The target was an FAD-dependent pyridine nucleotide-disulfide oxidoreductase from Streptosporangiales.

Target sequence: MALIERECVRQLLESSDPEAALVFVRGDCMVLSEDRIDDEHRRLVVARRRDLDRFLGGGTITEQQVDLLAERLDNAVRDLGA

Starting antibody Fv, numbered sequentially along each chain: VH: QVQLVQSGAEVKKPGASVKVSCKASGYSFSYYRIHWVRQAPGQGLEWVGWINIFLDITFYAQKFRGRVTMTRDTSISTAYMELSRLRSDDTAVYYCARADHSLPGAAFVYWGRGTLVTVSS VL: QAVLTQPPSVSGAPGQRVTISCTGSSSFNIASKYVHWYQQLPGTAPKLLIYGDNKRPSGVPDRFSGSKSGTSASLAITGLQAEDEADYYCQSSSFADKIVVFGGGTQLTVL

The two are predicted to dock like this:
Amino acid sequence: MALIERECVRQLLESSDPEAALVFVRGDCMVLSEDRIDDEHRRLVVARRRDLDRFLGGGTITEQQVDLLAERLDNAVRDLGA
Amino acid sequence: QVQLVQSGAEVKKPGASVKVSCKASGYSFSYYRIHWVRQAPGQGLEWVGWINIFLDITFYAQKFRGRVTMTRDTSISTAYMELSRLRSDDTAVYYCARADHSLPGAAFVYWGRGTLVTVSS
Amino acid sequence: QAVLTQPPSVSGAPGQRVTISCTGSSSFNIASKYVHWYQQLPGTAPKLLIYGDNKRPSGVPDRFSGSKSGTSASLAITGLQAEDEADYYCQSSSFADKIVVFGGGTQLTVL
């Protein structure tokens, strides 16, 4: 079962805030804008929107990009023991 | 089959830098972090840090911050660890290692054979 | 200092049972984290021996077992054999702190 779901990734990709963060808290994925990230959540950041810029073209976000990112961010959570 | 093939042994003088490579094969290179672990002669295993290959994001053990840099070249499926301002107590075997998502936690299933770095005058 | 504490050495005769402890600290509590164990023969890379506290990878004999209770984990080796003479390390990780920690290692001598 995926820990980082497609919809959570889509929310991150659709954010206009480059510092928006995908956070994994108590088994749940959520996207927070920088002004909503407190010190507790900051430690749980998996990726920020700006980290993904090099993998995004100037065009519309594709379903294949969402799938790829979901798989890779899910791996990033699992390979540290979440 | 997953393989991590590391560069050969290095002999360096104090104050120099060393760059060790780890070439991955048998899996999609960007799928997993690469961890670096060192072991001084007669000593235990010491985690140095990791690099997230996909995101190009690193995290280093506090002891090495400011001296270690981890990079990768996805076109040749190779991760690198560079350690600067070497001193004699940096003499160690440096391993790259990878976990496996089919196992719970960050269990290192795959290891390179290690690269001996000797720092001596 | 190692974040996880192991005895520096243990010994046993062939056929006996030995245990190796791995204890967390106030700075790194293993109660809620997985502990893994590695065997390292001289001149070789570590080999995963036990993962997820108590599970054996394929090819590891069932005389190796792991357990964890509270802040301490244990590796047990029964039916001790000469080829078990090696160094053994426990290891854990923290997603929240983004770190990996190893125990200081235990040298097992088979008498």
């Amino acid at each position: 079962m995926a820990l980082i779901e497609r919809e959570c990734v889509r929310q991150l990709l659709e954010s206009s805030d480059p510092e928006a963060a995908l956070v994994f808290v108590r088994g749940d994925c959520m996207v927070l804008s920088e002004d909503r990230i407190d010190d507790e959540h900051r430690r749980l950041v998996v990726a920020r929107r700006r980290d993904l810029d090099r993998f995004l073209g100037g065009g519309t976000i594709t379903e294949q990009q969402v799938d790829l990112l979901a798989e890779r961010l899910d791996n990033a959570v699992r390979d540290l023991g979440a | 089959q997953v393989q991590l093939v590391q560069s050969g042994a290095e002999v360096k003088k104090p104050g120099a830098s060393v760059k060790v490579s780890c070439k991955a094969s048998g899996y999609s290179f960007s799928y997993y972090r690469i961890h670096w672990v060192r072991q001084a002669p007669g000593q235990g295993l010491e985690w140095v840090g990791w690099i997230n290959i996909f995101l190009d994001i690193t995290f280093y053990a506090q002891k090495f911050r400011g001296r270690v840099t981890m990079t990768r070249d996805t076109s040749i499926s190779t991760a690198y660890m560079e350690l600067s301002r070497l001193r004699s107590d940096d003499t160690a075997v440096y391993y790259c290692a990878r976990a496996d998502h089919s196992l719970p936690g960050a269990a290192f299933v795959y290891w390179g054979r290690g690269t001996l770095v000797t720092v001596s005058s | 200092q190692a974040v996880l504490t192991q005895p520096p050495s243990v010994s046993g005769a062939p056929g006996q049972r030995v245990t190796i402890s791995c204890t967390g600290s106030s700075s790194f509590n293993i109660a809620s984290k997985y502990v893994h164990w590695y065997q390292q023969l001289p001149g070789t890379a570590p080999k995963l021996l036990i993962y997820g506290d108590n599970k054996r990878p394929s090819g590891v004999p069932d005389r190796f077992s792991g357990s964890k209770s509270g802040t301490s984990a244990s590796l047990a080796i029964t039916g001790l054999q000469a080829e078990d003479e090696a160094d053994y390390y426990c290891q854990s990780s923290s997603f929240a702190d983004k770190i990996v920690v190893f125990g200081g290692g235990t040298q097992l001598t088979v008498l």

All structures and outcomes here were computed, and none was confirmed by experiment.

## Round 1: Light 97

Light aspartate 97 to methionine removed a salt bridge with target Arg43. Versus the starting design, the mutant was predicted to bind worse. It could not be placed reliably on the target, so the lost charge pairing was only a plausible cause. Light Asp97 stayed.

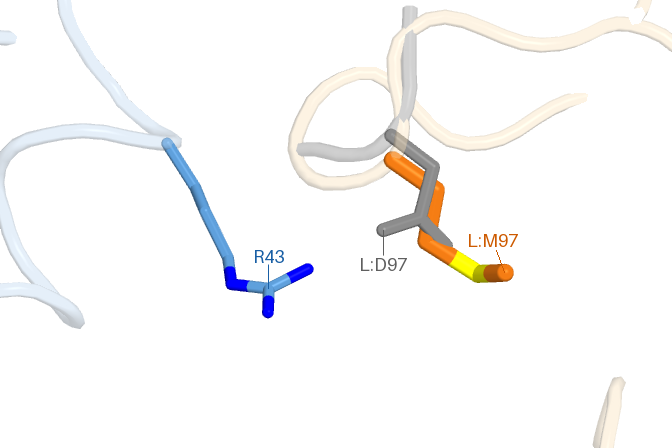
Light aspartate 97 (gray) to methionine (orange), with target Arg43 (blue). Each close-up shows one of several predicted models, with close polar atoms joined by dashes; a bond that most other predictions lack is treated as absent in the text.

## Round 2: Heavy 30

Heavy serine 30 to threonine changed a residue that only grazed target Arg72. In this binder, the mutation boosted predicted binding and was kept. The threonine hydrogen-bonded to that arginine, and heavy Tyr32 settled against target Asn75. The added methyl group may have held the hydroxyl in a useful orientation.

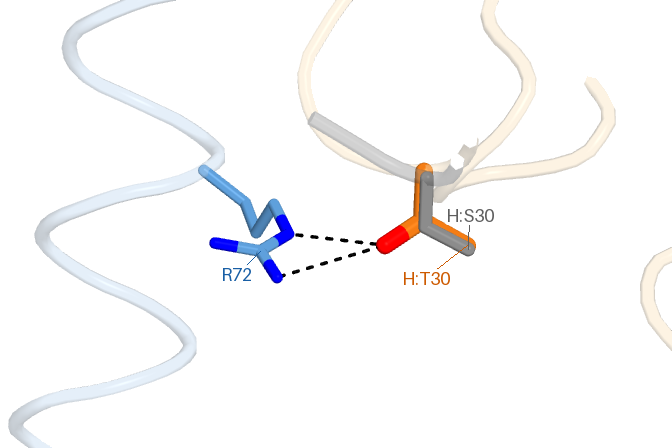
Heavy serine 30 to threonine, with target Arg72.

## Round 3: Heavy 30

Heavy threonine 30 to glutamate replaced the new hydrogen-bond partner of target Arg72. When it was modeled, the complex was destabilized, so threonine remained. The glutamate formed a salt bridge with the arginine and heavy Tyr31 bonded to target Glu71, but heavy Tyr31 and Tyr32 lost their packing against target Asn75. The longer, charged side chain may have suited the loop less well.

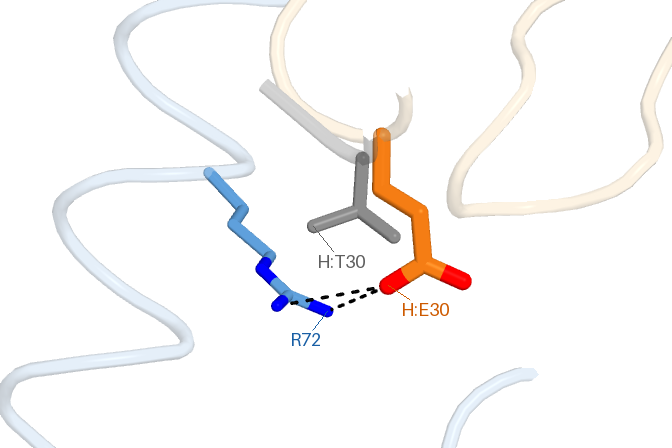
Heavy threonine 30 to glutamate, with target Arg72.

## Round 4: Heavy 56

Heavy aspartate 56 to tyrosine altered a position in marginal contact with target Arg54. With this mutation, the predicted complex stayed about as stable as before. Tyrosine likewise only brushed the arginine, suggesting that neither side chain contributed much. Aspartate was retained.

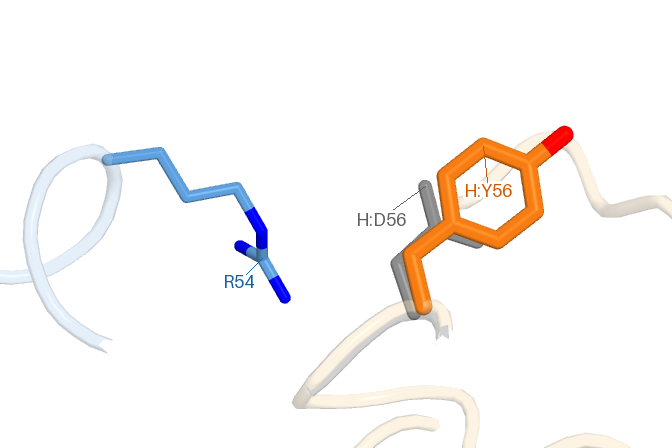
Heavy aspartate 56 to tyrosine, with target Arg54.

## Round 5: Light 96

Light alanine 96 to lysine enlarged a residue that scarcely reached target Arg43 and Leu44. Versus the best design so far, it was predicted to bind worse and was dropped. The lysine rested against the leucine but brought its positive charge near the arginine, and repulsion probably outweighed the packing.

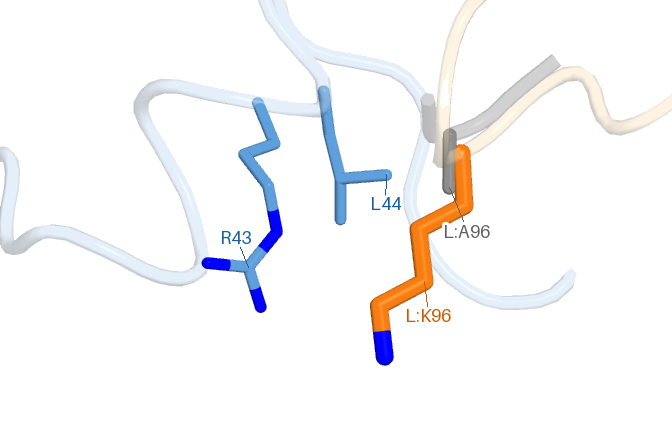
Light alanine 96 to lysine, with target Arg43 and Leu44.

## Round 6: Heavy 33

Heavy arginine 33 to tyrosine replaced a residue that lay against target Ala76, Asp79 and Leu80. Its side chain made a salt bridge with the aspartate and a hydrogen bond to the alanine's backbone. In this binder, the mutation did not appreciably alter predicted binding and was not kept.

Tyrosine lost both polar links but preserved the packing and a bond from its own backbone to target Asp79. Among other shifts, heavy His101 gained hydrogen bonds to target Asp79 and the Asn75 backbone, which may have compensated.

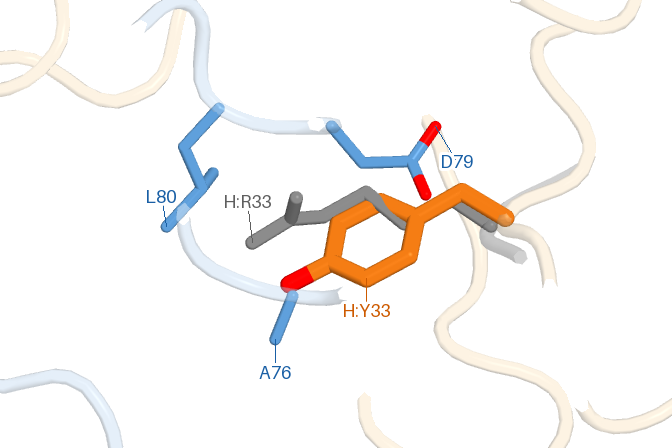
Heavy arginine 33 to tyrosine, with target Ala76, Asp79 and Leu80.

## Round 7: Heavy 33

Heavy arginine 33 to isoleucine removed the same polar links to target Ala76 and Asp79. When this was modeled, the complex was destabilized, and arginine stayed. Isoleucine touched the same residues as tyrosine had, and heavy His101 again bonded to target Asp79, though not to the backbone of target Asn75. A short, branched side chain possibly filled the space less well than a ring.

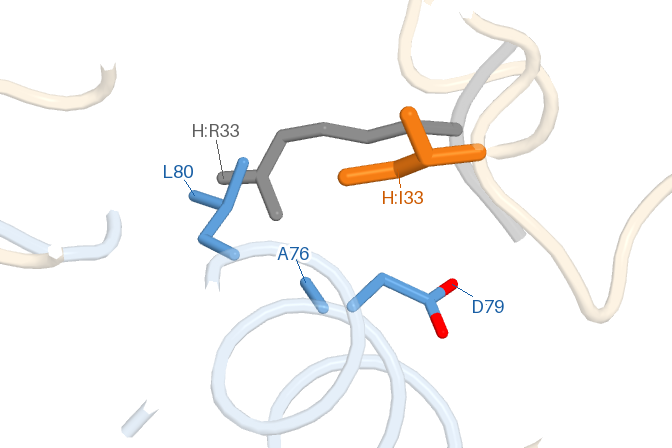
Heavy arginine 33 to isoleucine, with target Ala76, Asp79 and Leu80.

## Round 8: Heavy 50

Heavy tryptophan 50 to leucine shrank a side chain that pressed against target Leu80. Owing to this mutation, the predicted complex weakened greatly, so tryptophan was retained. No dependable binding arrangement emerged. The broad indole ring probably gave the target leucine cover that a smaller hydrophobic group could not supply.

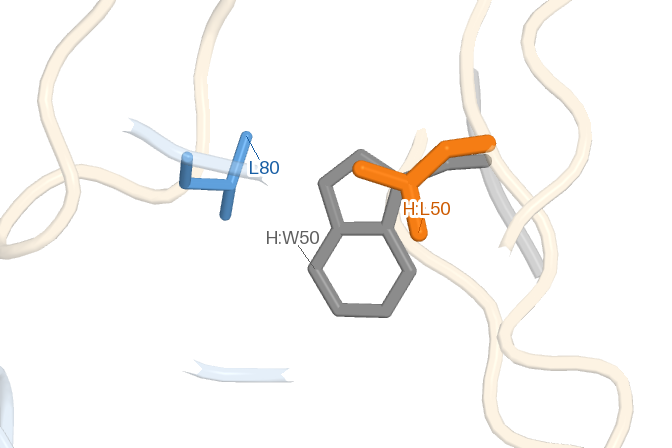
Heavy tryptophan 50 to leucine, with target Leu80.

## Round 9: Heavy 33

Heavy arginine 33 to phenylalanine again removed the salt bridge to target Asp79 and the hydrogen bond to target Ala76. Versus the best design so far, it was predicted to bind far better and was carried forward.

The ring lay against target Ala76, Asp79 and Leu80, and the backbone bond to the aspartate survived. Heavy His101 gained the bonds seen with tyrosine and also packed against that aspartate. The site seemed to prefer a flat, nonpolar ring. Tyrosine's hydroxyl may have been costly to bury, although such similar contacts did not fully explain the large difference.

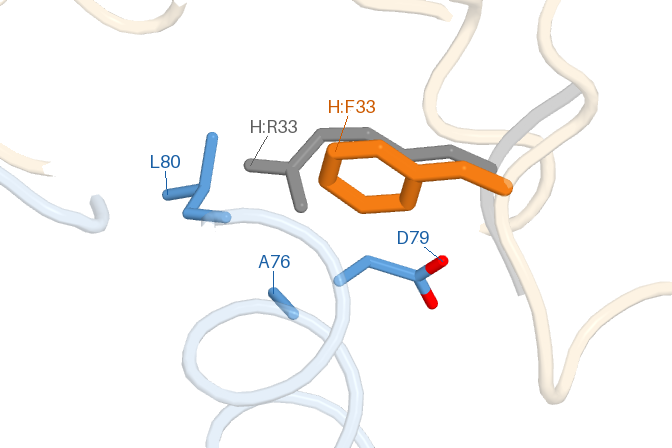
Heavy arginine 33 to phenylalanine, with target Ala76, Asp79 and Leu80.

## Round 10: Heavy 31

Heavy tyrosine 31 to histidine changed a residue whose ring leaned on target Glu71 and Arg72 and whose backbone bonded to target Asn75. In this binder, it left predicted binding essentially unaltered and was set aside. Histidine kept the backbone bond and the arginine packing, while trading the glutamate contact for a hydrogen bond to the arginine, apparently an even exchange.

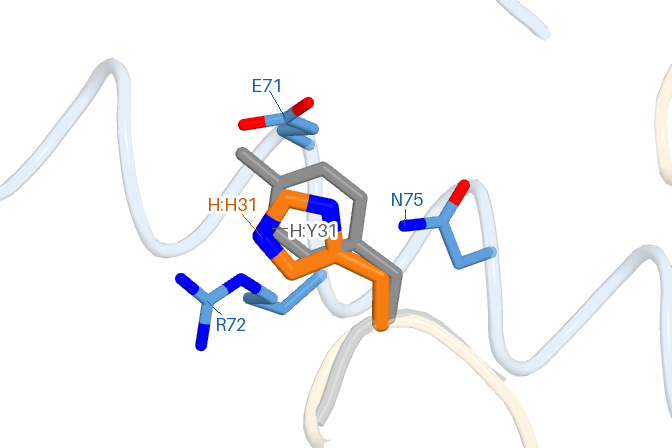
Heavy tyrosine 31 to histidine, with target Glu71, Arg72 and Asn75.

## Round 11: Heavy 54

Heavy phenylalanine 54 to leucine replaced a ring seated against target Phe55, Leu69 and Arg72. When it was modeled, the complex was strongly destabilized. Leucine no longer reached target Leu69, and new contacts from neighboring residues to target Asp51 and Arg54 did not compensate. This largely hydrophobic patch probably needed the reach of phenylalanine, which stayed.

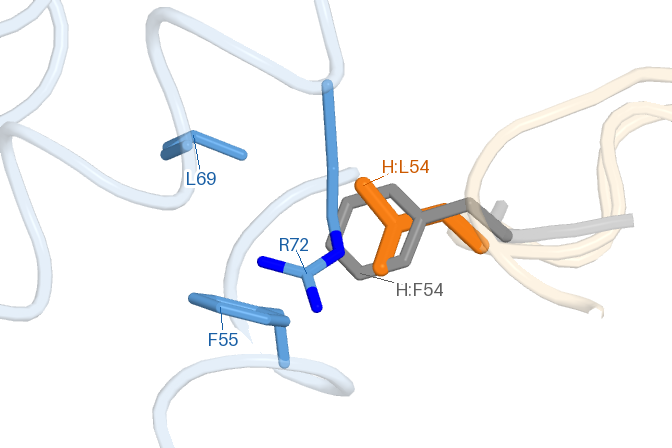
Heavy phenylalanine 54 to leucine, with target Phe55, Leu69 and Arg72.

## Round 12: Heavy 35 and light 98

Heavy histidine 35 to asparagine came with light lysine 98 to tyrosine. The histidine had skimmed target Asp79, while the lysine touched target Leu80 and bonded to the backbones of target Arg43 and Val45. With both mutations, the predicted complex held about as before, and neither was kept.

Asparagine made no lasting contact. Tyrosine bonded to the backbones of target Arg42 and Val45 and lay against target Arg43 and Leu80. It may have stood in for lysine, but opposing effects of the two mutations could not be excluded.

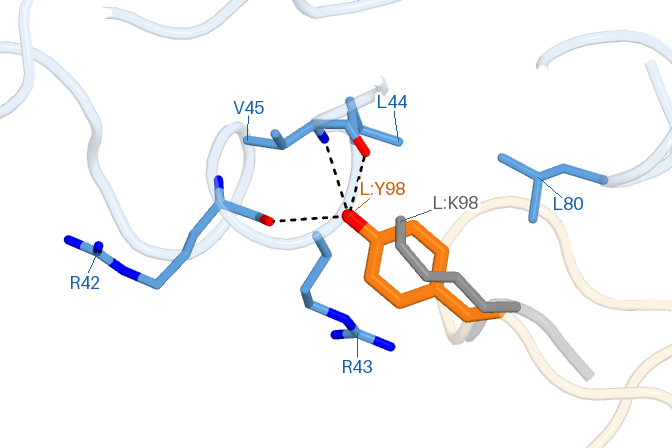
Light lysine 98 to tyrosine, with target Arg42, Arg43, Leu44, Val45 and Leu80.

## Round 13: Heavy 31

Heavy tyrosine 31 to alanine removed the ring beside target Glu71 and Arg72. Versus the best design so far, it was predicted to bind better and was adopted. Alanine kept only the backbone bond to target Asn75, but heavy Ser28 and the heavy Thr30 backbone gained hydrogen bonds to target Arg72, as did heavy His35 to target Asp79. Without a tyrosine or histidine ring, the loop could perhaps fit more closely around the arginine.

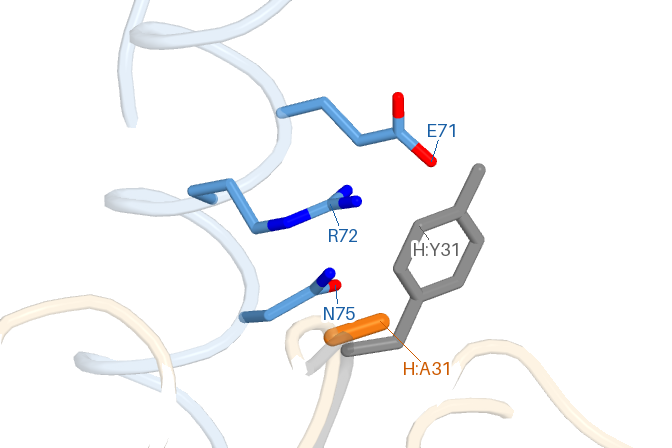
Heavy tyrosine 31 to alanine, with target Glu71, Arg72 and Asn75.

## Round 14: Heavy 28 and light 100

Heavy serine 28 to aspartate was paired with light valine 100 to tryptophan. The serine had hydrogen-bonded to target Arg72, and the valine had no consistent target contact. In this binder, the pair boosted predicted binding, and both were kept.

Aspartate formed a salt bridge with the arginine and tryptophan covered target Asp79 and Leu80, while heavy His35 lost its bond to target Asp79. The charge pairing, the added packing or both could have produced the gain.

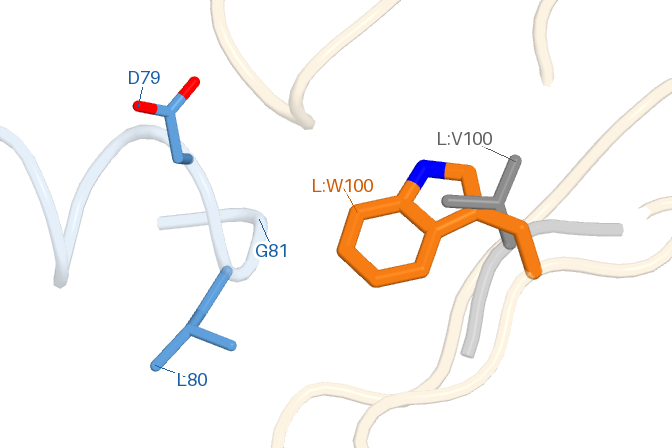
Light valine 100 to tryptophan, with target Asp79, Leu80 and Gly81.

## Round 15: Heavy 55 and 106

Heavy leucine 55 to asparagine and heavy alanine 106 to arginine changed side chains resting on target Phe55 and Asp79, respectively. When the pair was modeled, the complex was severely destabilized, and both were discarded.

Asparagine kept a backbone bond to target Arg54 but lost the phenylalanine contact. The new arginine reached target Arg78, Asp79 and Gly81, while heavy His101 and Gly105 lost their bonds to the target backbone at Asn75 and Ala82. Lost hydrophobic packing and a crowded loop were both plausible causes and could not be separated.

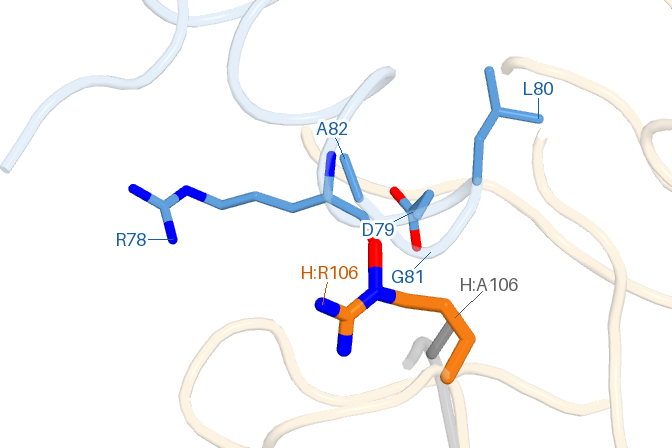
Heavy alanine 106 to arginine, with target Arg78 through Ala82.

## Round 16: Light 34

Light tyrosine 34 to threonine shortened a residue in faint contact with target Gly81. After this mutation, the predicted complex remained about as strong, and tyrosine stayed. Threonine made no persistent contact, and target Ala82 exchanged its backbone bond with heavy Gly105 for packing against light Phe95. The position appeared peripheral.

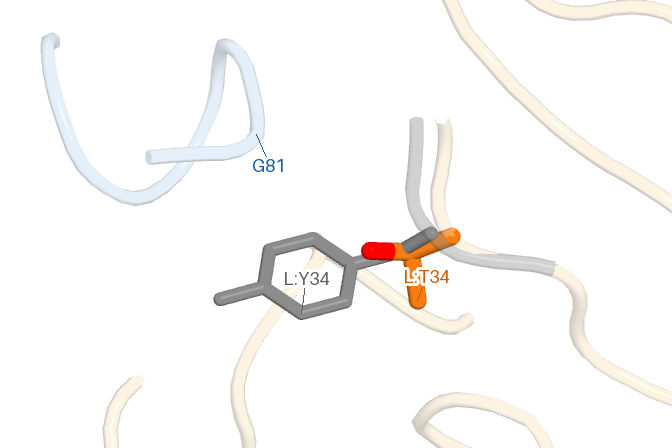
Light tyrosine 34 to threonine, with target Gly81.

## The resulting design

The best design overall came from round 14 and carried heavy Asp28, Thr30, Ala31 and Phe33 with light Trp100. It was predicted to bind far better than the start, with a confidently modeled interface.

Final sequence: VH: QVQLVQSGAEVKKPGASVKVSCKASGYDFTAYFIHWVRQAPGQGLEWVGWINIFLDITFYAQKFRGRVTMTRDTSISTAYMELSRLRSDDTAVYYCARADHSLPGAAFVYWGRGTLVTVSS VL: QAVLTQPPSVSGAPGQRVTISCTGSSSFNIASKYVHWYQQLPGTAPKLLIYGDNKRPSGVPDRFSGSKSGTSASLAITGLQAEDEADYYCQSSSFADKIWVFGGGTQLTVL

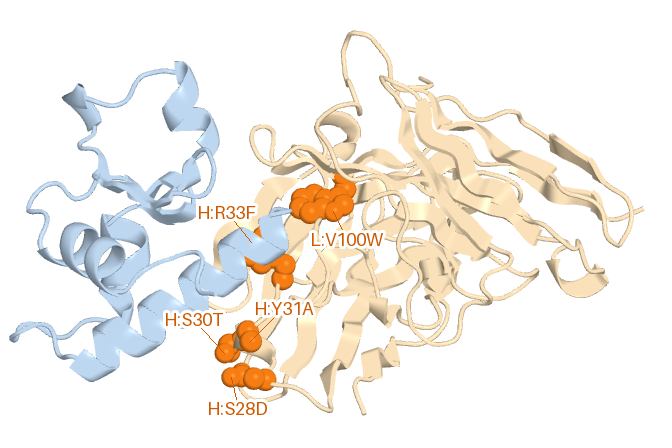
The final complex, with the target pale blue, the binder pale orange and side chains differing from the start as orange spheres.

## What the predictions favored

The predictions favored aromatic side chains on two helical patches of the target. Heavy Phe33, heavy Trp50, light Phe95 and light Trp100 surrounded target Leu80, although light Phe95 was never varied and light Trp100 was tested only in a pair. Heavy Phe54 covered target Phe55, Leu68 and Leu69, with heavy Leu55 alongside. At heavy 33, phenylalanine was preferred over arginine, tyrosine and isoleucine.

Around target Arg72, the favored combination was threonine at heavy 30, a small residue at heavy 31 and, less certainly, aspartate at heavy 28. Near target Arg43, it was aspartate at light 97 with no added positive charge at light 96. Heavy His101 and light Lys98 supplied further hydrogen bonds, while heavy 56 and light 34 tolerated the mutations tried.

The predictions argued most strongly against leucine in place of the rings at heavy 50 and 54, and against combining a polar heavy 55 with a bulky, charged heavy 106. A salt bridge alone was a poor guide, since neutral residues were favored over salt-bridging ones at both heavy 30 and heavy 33.